Mutating a nanobody against a Pseudomonas immunity protein

Target, the Pseudomonas immunity protein (possibly one domain of it): MSIVEQIVKNESVEDVLTLFALNKGLPSLDMMFSRYRREVIISGEFLRVYRRLFDEGVLAPGDNIIAAKGPNWKEPKFLSDKRYAV

Starting nanobody, numbered sequentially along the chain: EVQLVESGGGLVQPGGSLRLSCTTSTSGSIIASAGWYRQAPGKQRELVASIFASGLPMYADSMKGRFTISRDNARNTVFLEMNNLTTEDTAVYYCNAKVEIESFDLENYWGQGTQVTVSS

All structures and binding effects here are computed estimates that only experiments could confirm.

The first mutant combined F52L and E100S, and its predicted hold on the target was far looser than the starting nanobody's. In CDR2, Phe52 had rested against the target's Leu26, Pro27 and Asp30. In CDR3, Glu100 had lain against target Met31 and formed a salt bridge with Arg35. Serine cannot supply that charge, but the mutant could not be placed reliably, and either mutation might have been responsible.

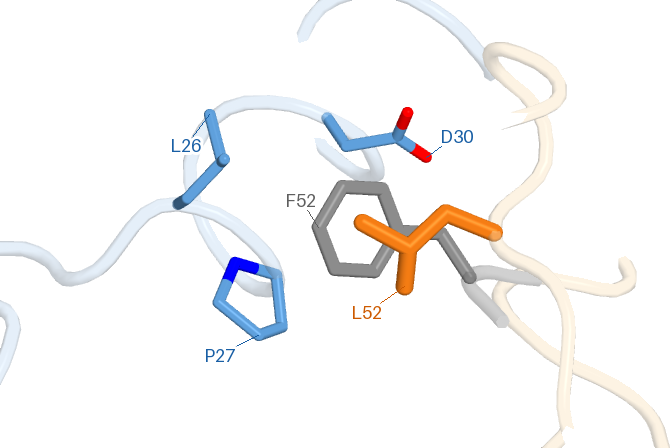
F52L beside Leu26, Pro27 and Asp30, with the old side chain gray, the new one orange and target residues blue. Each close-up shows one of several predicted models, with close polar atoms joined by dashes; the discussion ignores those that don't recur across predictions.

Next came F104L with D105F, both in CDR3, which I read as a large loss for predicted binding. Phe104 had nestled among the target's Val4, Met31, Met32, Arg35 and Tyr36, with a backbone hydrogen bond to Ser28. The smaller leucine kept only Met32. Phe105 found no lasting partner, whereas Asp105 had paired with target Lys24, so packing and charge pairing suffered together.

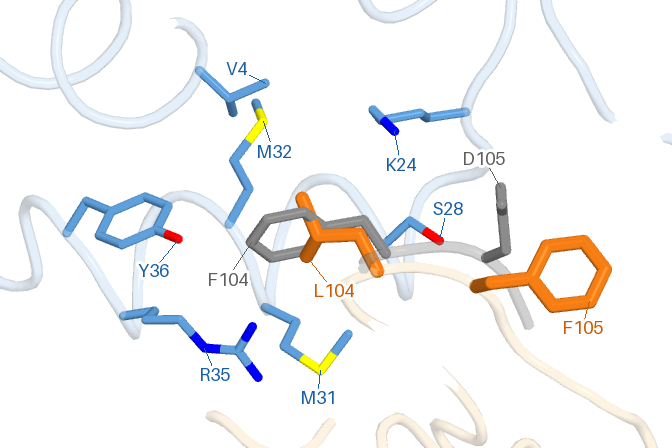
F104L and D105F with target Val4, Lys24, Met31, Met32, Arg35 and Tyr36.

Introducing S54V and D105F sharply decreased the predicted affinity. The binder's Ser54 had hydrogen-bonded to target Asp30, and valine has no hydroxyl to offer. With the Lys24 salt bridge also removed, polar anchoring probably suffered in both loops, though no dependable structure emerged.

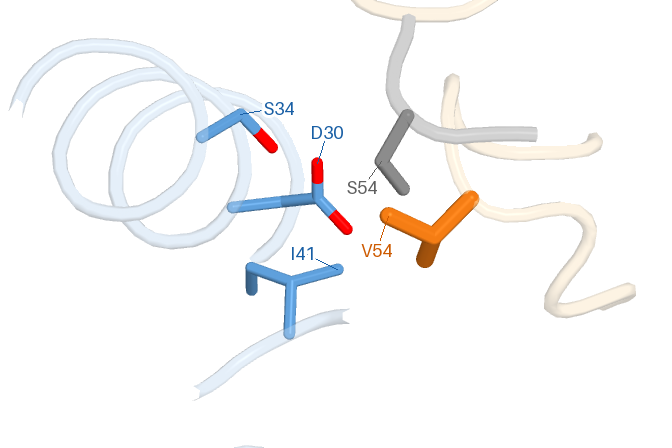
S54V near target Asp30, Ser34 and Ile41.

The L56V and L106G mutant was expected to lose much of its affinity. The binder's Leu56 had leaned on target Leu47, and its Leu106 on Pro27 and Ser28. Both replacements cut hydrophobic reach, a plausible cause, although the new binding geometry was uncertain.

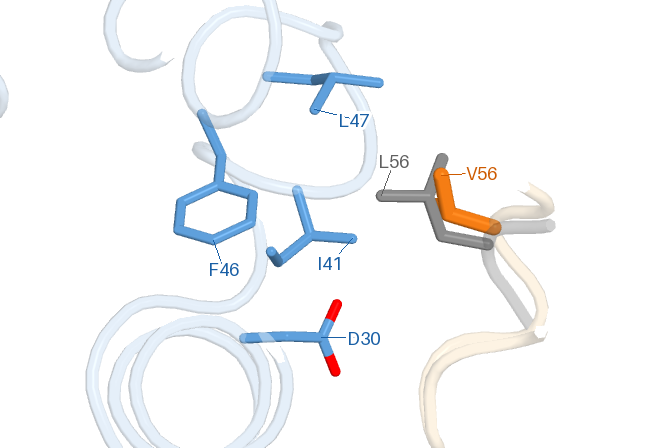
L56V superimposed on the earlier pose, near target Ile41, Phe46 and Leu47.

With F52L and A53G together, the modelled grip was firmer than the starting design's, and this mutant became the current lead. Leu52 kept the target contacts with Leu26, Pro27 and Asp30, Gly53 grazed Asp30 as alanine had, and the binder's Met58 picked up Leu26. Smaller residues may have let CDR2 settle better. Since leucine was tolerated here, E100S became the likelier culprit in the first mutant.

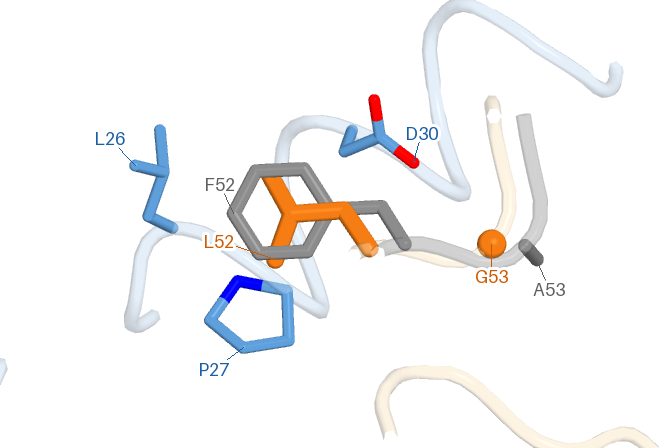
F52L and A53G beside target Leu26, Pro27 and Asp30.

Adding A34V and L56I was, as I see it, a predicted gain for binding, and both were carried into the current lead. Ile56 retained target Leu47 and also reached Phe46, a sensible hydrophobic match. Position 34 in CDR1 had no persistent target contact before or after, so any contribution from it was presumably indirect.

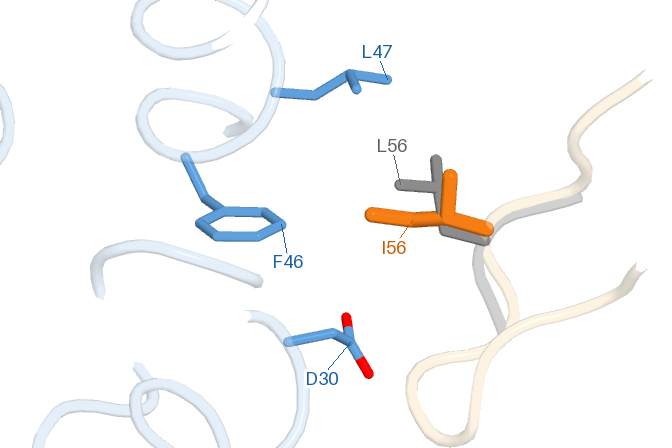
L56I with target Asp30, Phe46 and Leu47.

Putting in L52R and D105S greatly lowered the computed affinity relative to the current lead. Arginine brought a long, charged side chain to the largely nonpolar target patch at Leu26 and Pro27, while serine gave up the charge facing Lys24. Both seemed unfavorable, but the complex was too uncertain to tell.

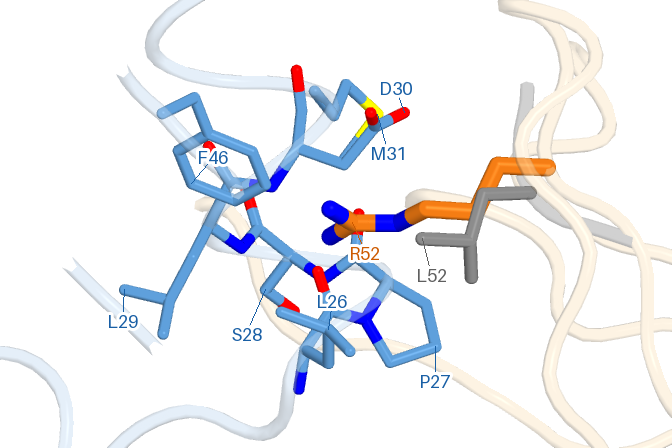
L52R overlaid on the earlier pose, near target Leu26, Pro27 and Asp30.

The A32L and S54Y mutant was predicted to shed a great deal of affinity. In CDR1, Ala32 had fitted against target Pro27 and Met31, while Ser54 had bound Asp30 through both backbone and side chain. Bulkier residues may have crowded these close approaches, though no trustworthy pose confirmed that.

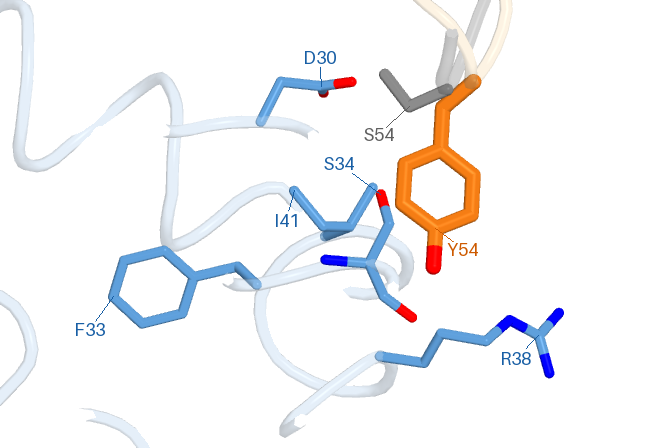
S54Y placed on the earlier pose, near target Asp30, Phe33, Ser34 and Arg38.

After S54A and I56T, the predicted hold was far weaker than the current lead's. Ala54 kept the backbone hydrogen bond to target Asp30 but lost the hydroxyl's. The more polar Thr56 let go of Phe46 and only brushed Leu47, and the binder's Phe104 slipped off Val4. Even these modest substitutions apparently removed useful chemistry.

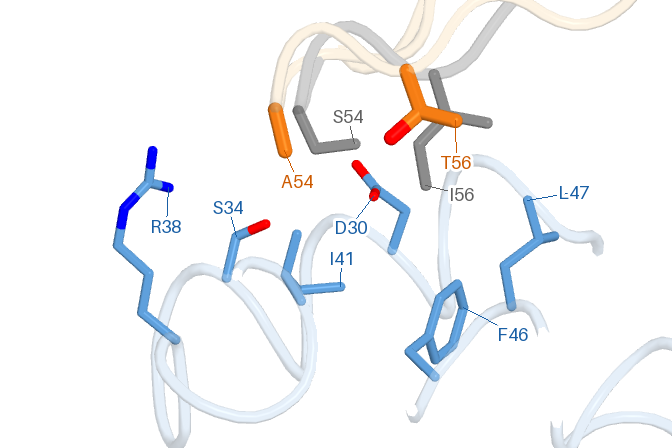
S54A and I56T with target Asp30, Phe46 and Leu47.

I would call I30P with G53S a non-event for predicted binding, and the current lead stayed. Pro30 in CDR1 skimmed target Met31 and Arg35, just as isoleucine had. Ser53 added a hydrogen bond to Asp30, but the binder's Ile56 lost Phe46, so the changes may have cancelled.

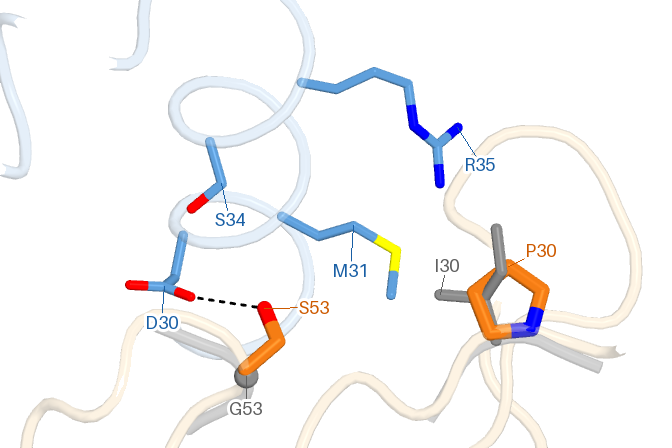
G53S and I30P near target Asp30, Met31, Ser34 and Arg35.

Introducing L52I and D105S reduced the modelled affinity steeply. Ile52 touched the same target residues as leucine, while Ser105 lost the Lys24 salt bridge and gained nothing steady. That pointed toward the missing charge, although a poorer fit for isoleucine could not be excluded.

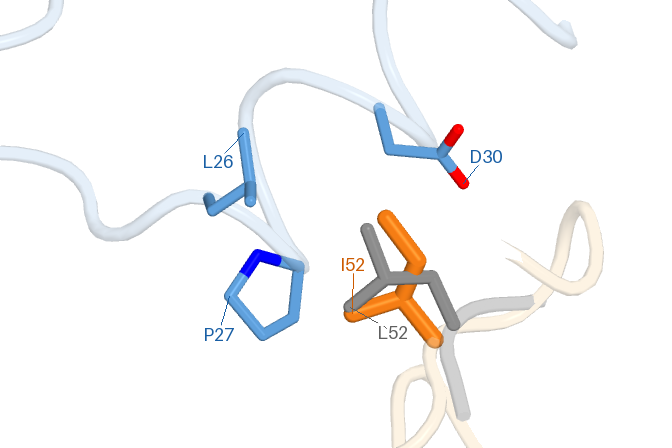
L52I against target Leu26, Pro27 and Asp30.

The F104K and L106A mutant was forecast to lose affinity heavily. Lysine put a positive charge where the ring had sat among target methionines and next to Arg35, and alanine shortened the side chain covering Pro27 and Ser28. No reliable pose came out, so repulsion and lost packing remained inferences.

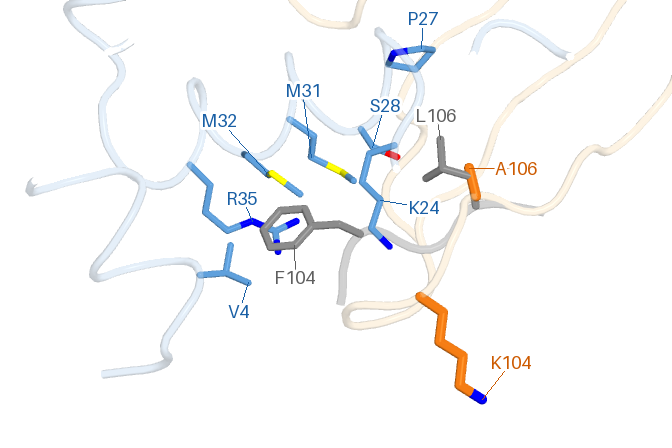
F104K and L106A superimposed on the earlier pose, near target Pro27, Ser28, Met31, Met32 and Arg35.

With I30L and F104L, the computed grip was looser than the current lead's. Leu30 stayed peripheral, like isoleucine. Leu104 held target Met31 and Met32 but lost Val4, Arg35, Tyr36 and the Ser28 hydrogen bond. The binder's Asp105 also lost Lys24 without being mutated, suggesting that the ring helped position its neighbor.

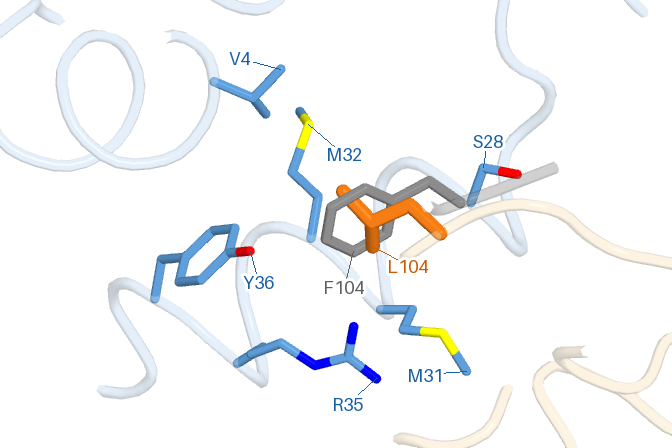
F104L among target Val4, Ser28, Met31, Met32, Arg35 and Tyr36.

To my eye, F104G with L106F was a major setback for predicted binding. Glycine removed the ring that had filled the target site around Met31 and Met32. A new ring at binder position 106, where leucine had met Pro27 and Ser28, evidently did not compensate, and the placement of the nanobody was unresolved.

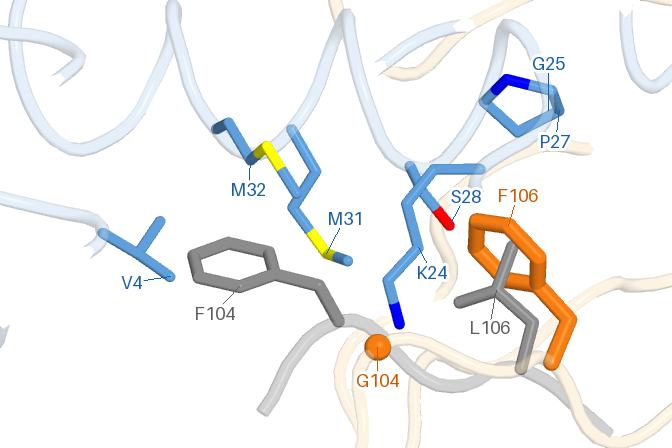
F104G and L106F overlaid on the earlier pose, near target Pro27, Ser28, Met31 and Met32.

Bringing in G53Y and L106S decreased the predicted affinity. Tyr53 gained a backbone hydrogen bond to target Asp30 and contacts with Met31 and Ser34, and the binder's Ser103 backbone bonded to Lys24. However, Ser106 lost Pro27 and scarcely reached Ser28, while Ile56 lost Phe46. The lost hydrophobic packing may have outweighed the additions.

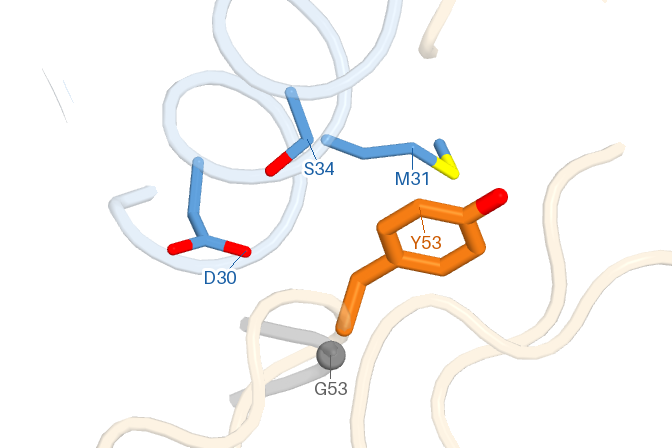
G53Y beside target Asp30, Met31 and Ser34.

The A32I and S33I mutant was expected to give up much of its affinity. Both small CDR1 residues had sat against target Pro27, with Ala32 also meeting Met31. There was probably too little room for branched side chains, though the modelling settled on no clear arrangement.

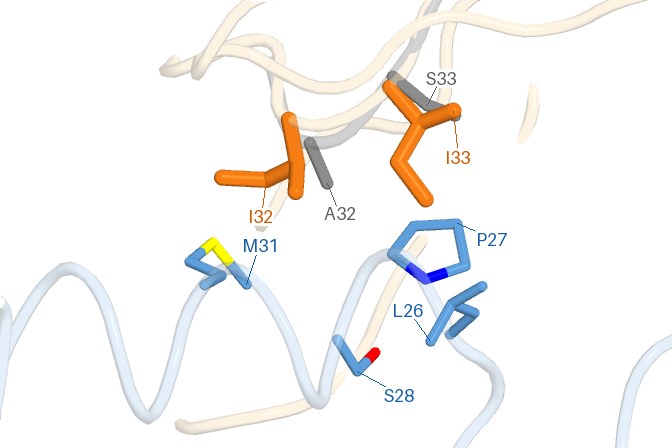
A32I and S33I placed on the earlier pose, near target Leu26, Pro27, Ser28 and Met31.

Combining G53N and K98W gave a firmer predicted hold than the current lead's, and both were kept. Asn53 made a backbone hydrogen bond to target Asp30 and rested against Met31. In CDR3, Lys98 had only grazed Pro27 and Ile65, whereas tryptophan's broad ring settled against Ile65. The binder's Met58 gained Leu47 while Ile56 lost Phe46. Better packing was a plausible explanation, but the credit could not be divided between the mutations.

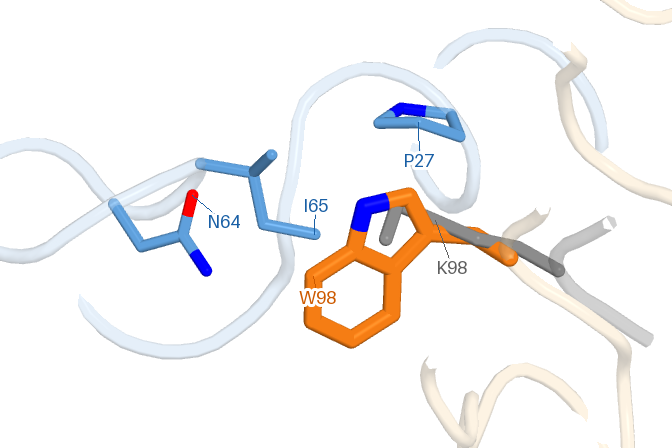
K98W with target Pro27, Asn64 and Ile65.

That mutant was the best overall, carrying A34V, F52L, A53N, L56I and K98W relative to the start. It had a confidently modelled interface and was predicted to bind far better than the starting nanobody.

Final sequence: EVQLVESGGGLVQPGGSLRLSCTTSTSGSIIASVGWYRQAPGKQRELVASILNSGIPMYADSMKGRFTISRDNARNTVFLEMNNLTTEDTAVYYCNAWVEIESFDLENYWGQGTQVTVSS

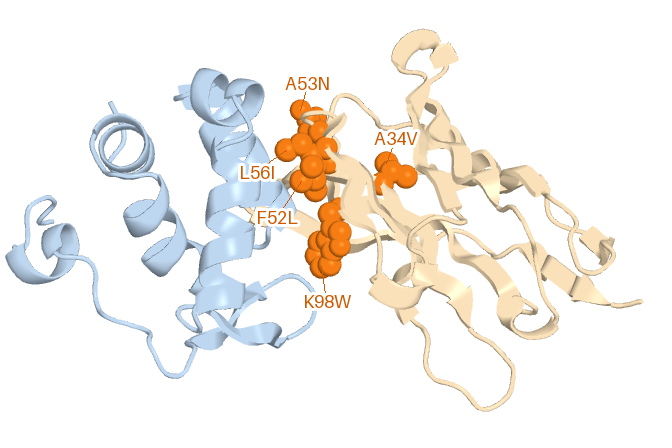
The final complex, with the target pale blue, the binder pale orange and side chains that differ from the start shown as orange spheres.

Every mutant carried paired mutations, so preferences at single positions were inferences. For hydrophobic packing, the predictions favored Phe104 in the target site around Met31, Met32 and Tyr36, Leu106 over Pro27 and Ser28, and Leu52 and Met58 against Leu26. The best design also had Trp98 against Ile65 and isoleucine at 56, although that residue's Phe46 contact did not last. For polar anchoring, they favored Ser54 and the backbone of Asn53 facing target Asp30, with acidic Glu100 and Asp105 opposite Arg35 and Lys24.

The predictions argued against enlarging binder positions 32 and 33, replacing Ser54, shrinking 56, 104 or 106, putting positive charge at 52 or 104, and removing either salt bridge. Position 53 appeared more accommodating, but new contacts there did not pay off when packing was lost elsewhere.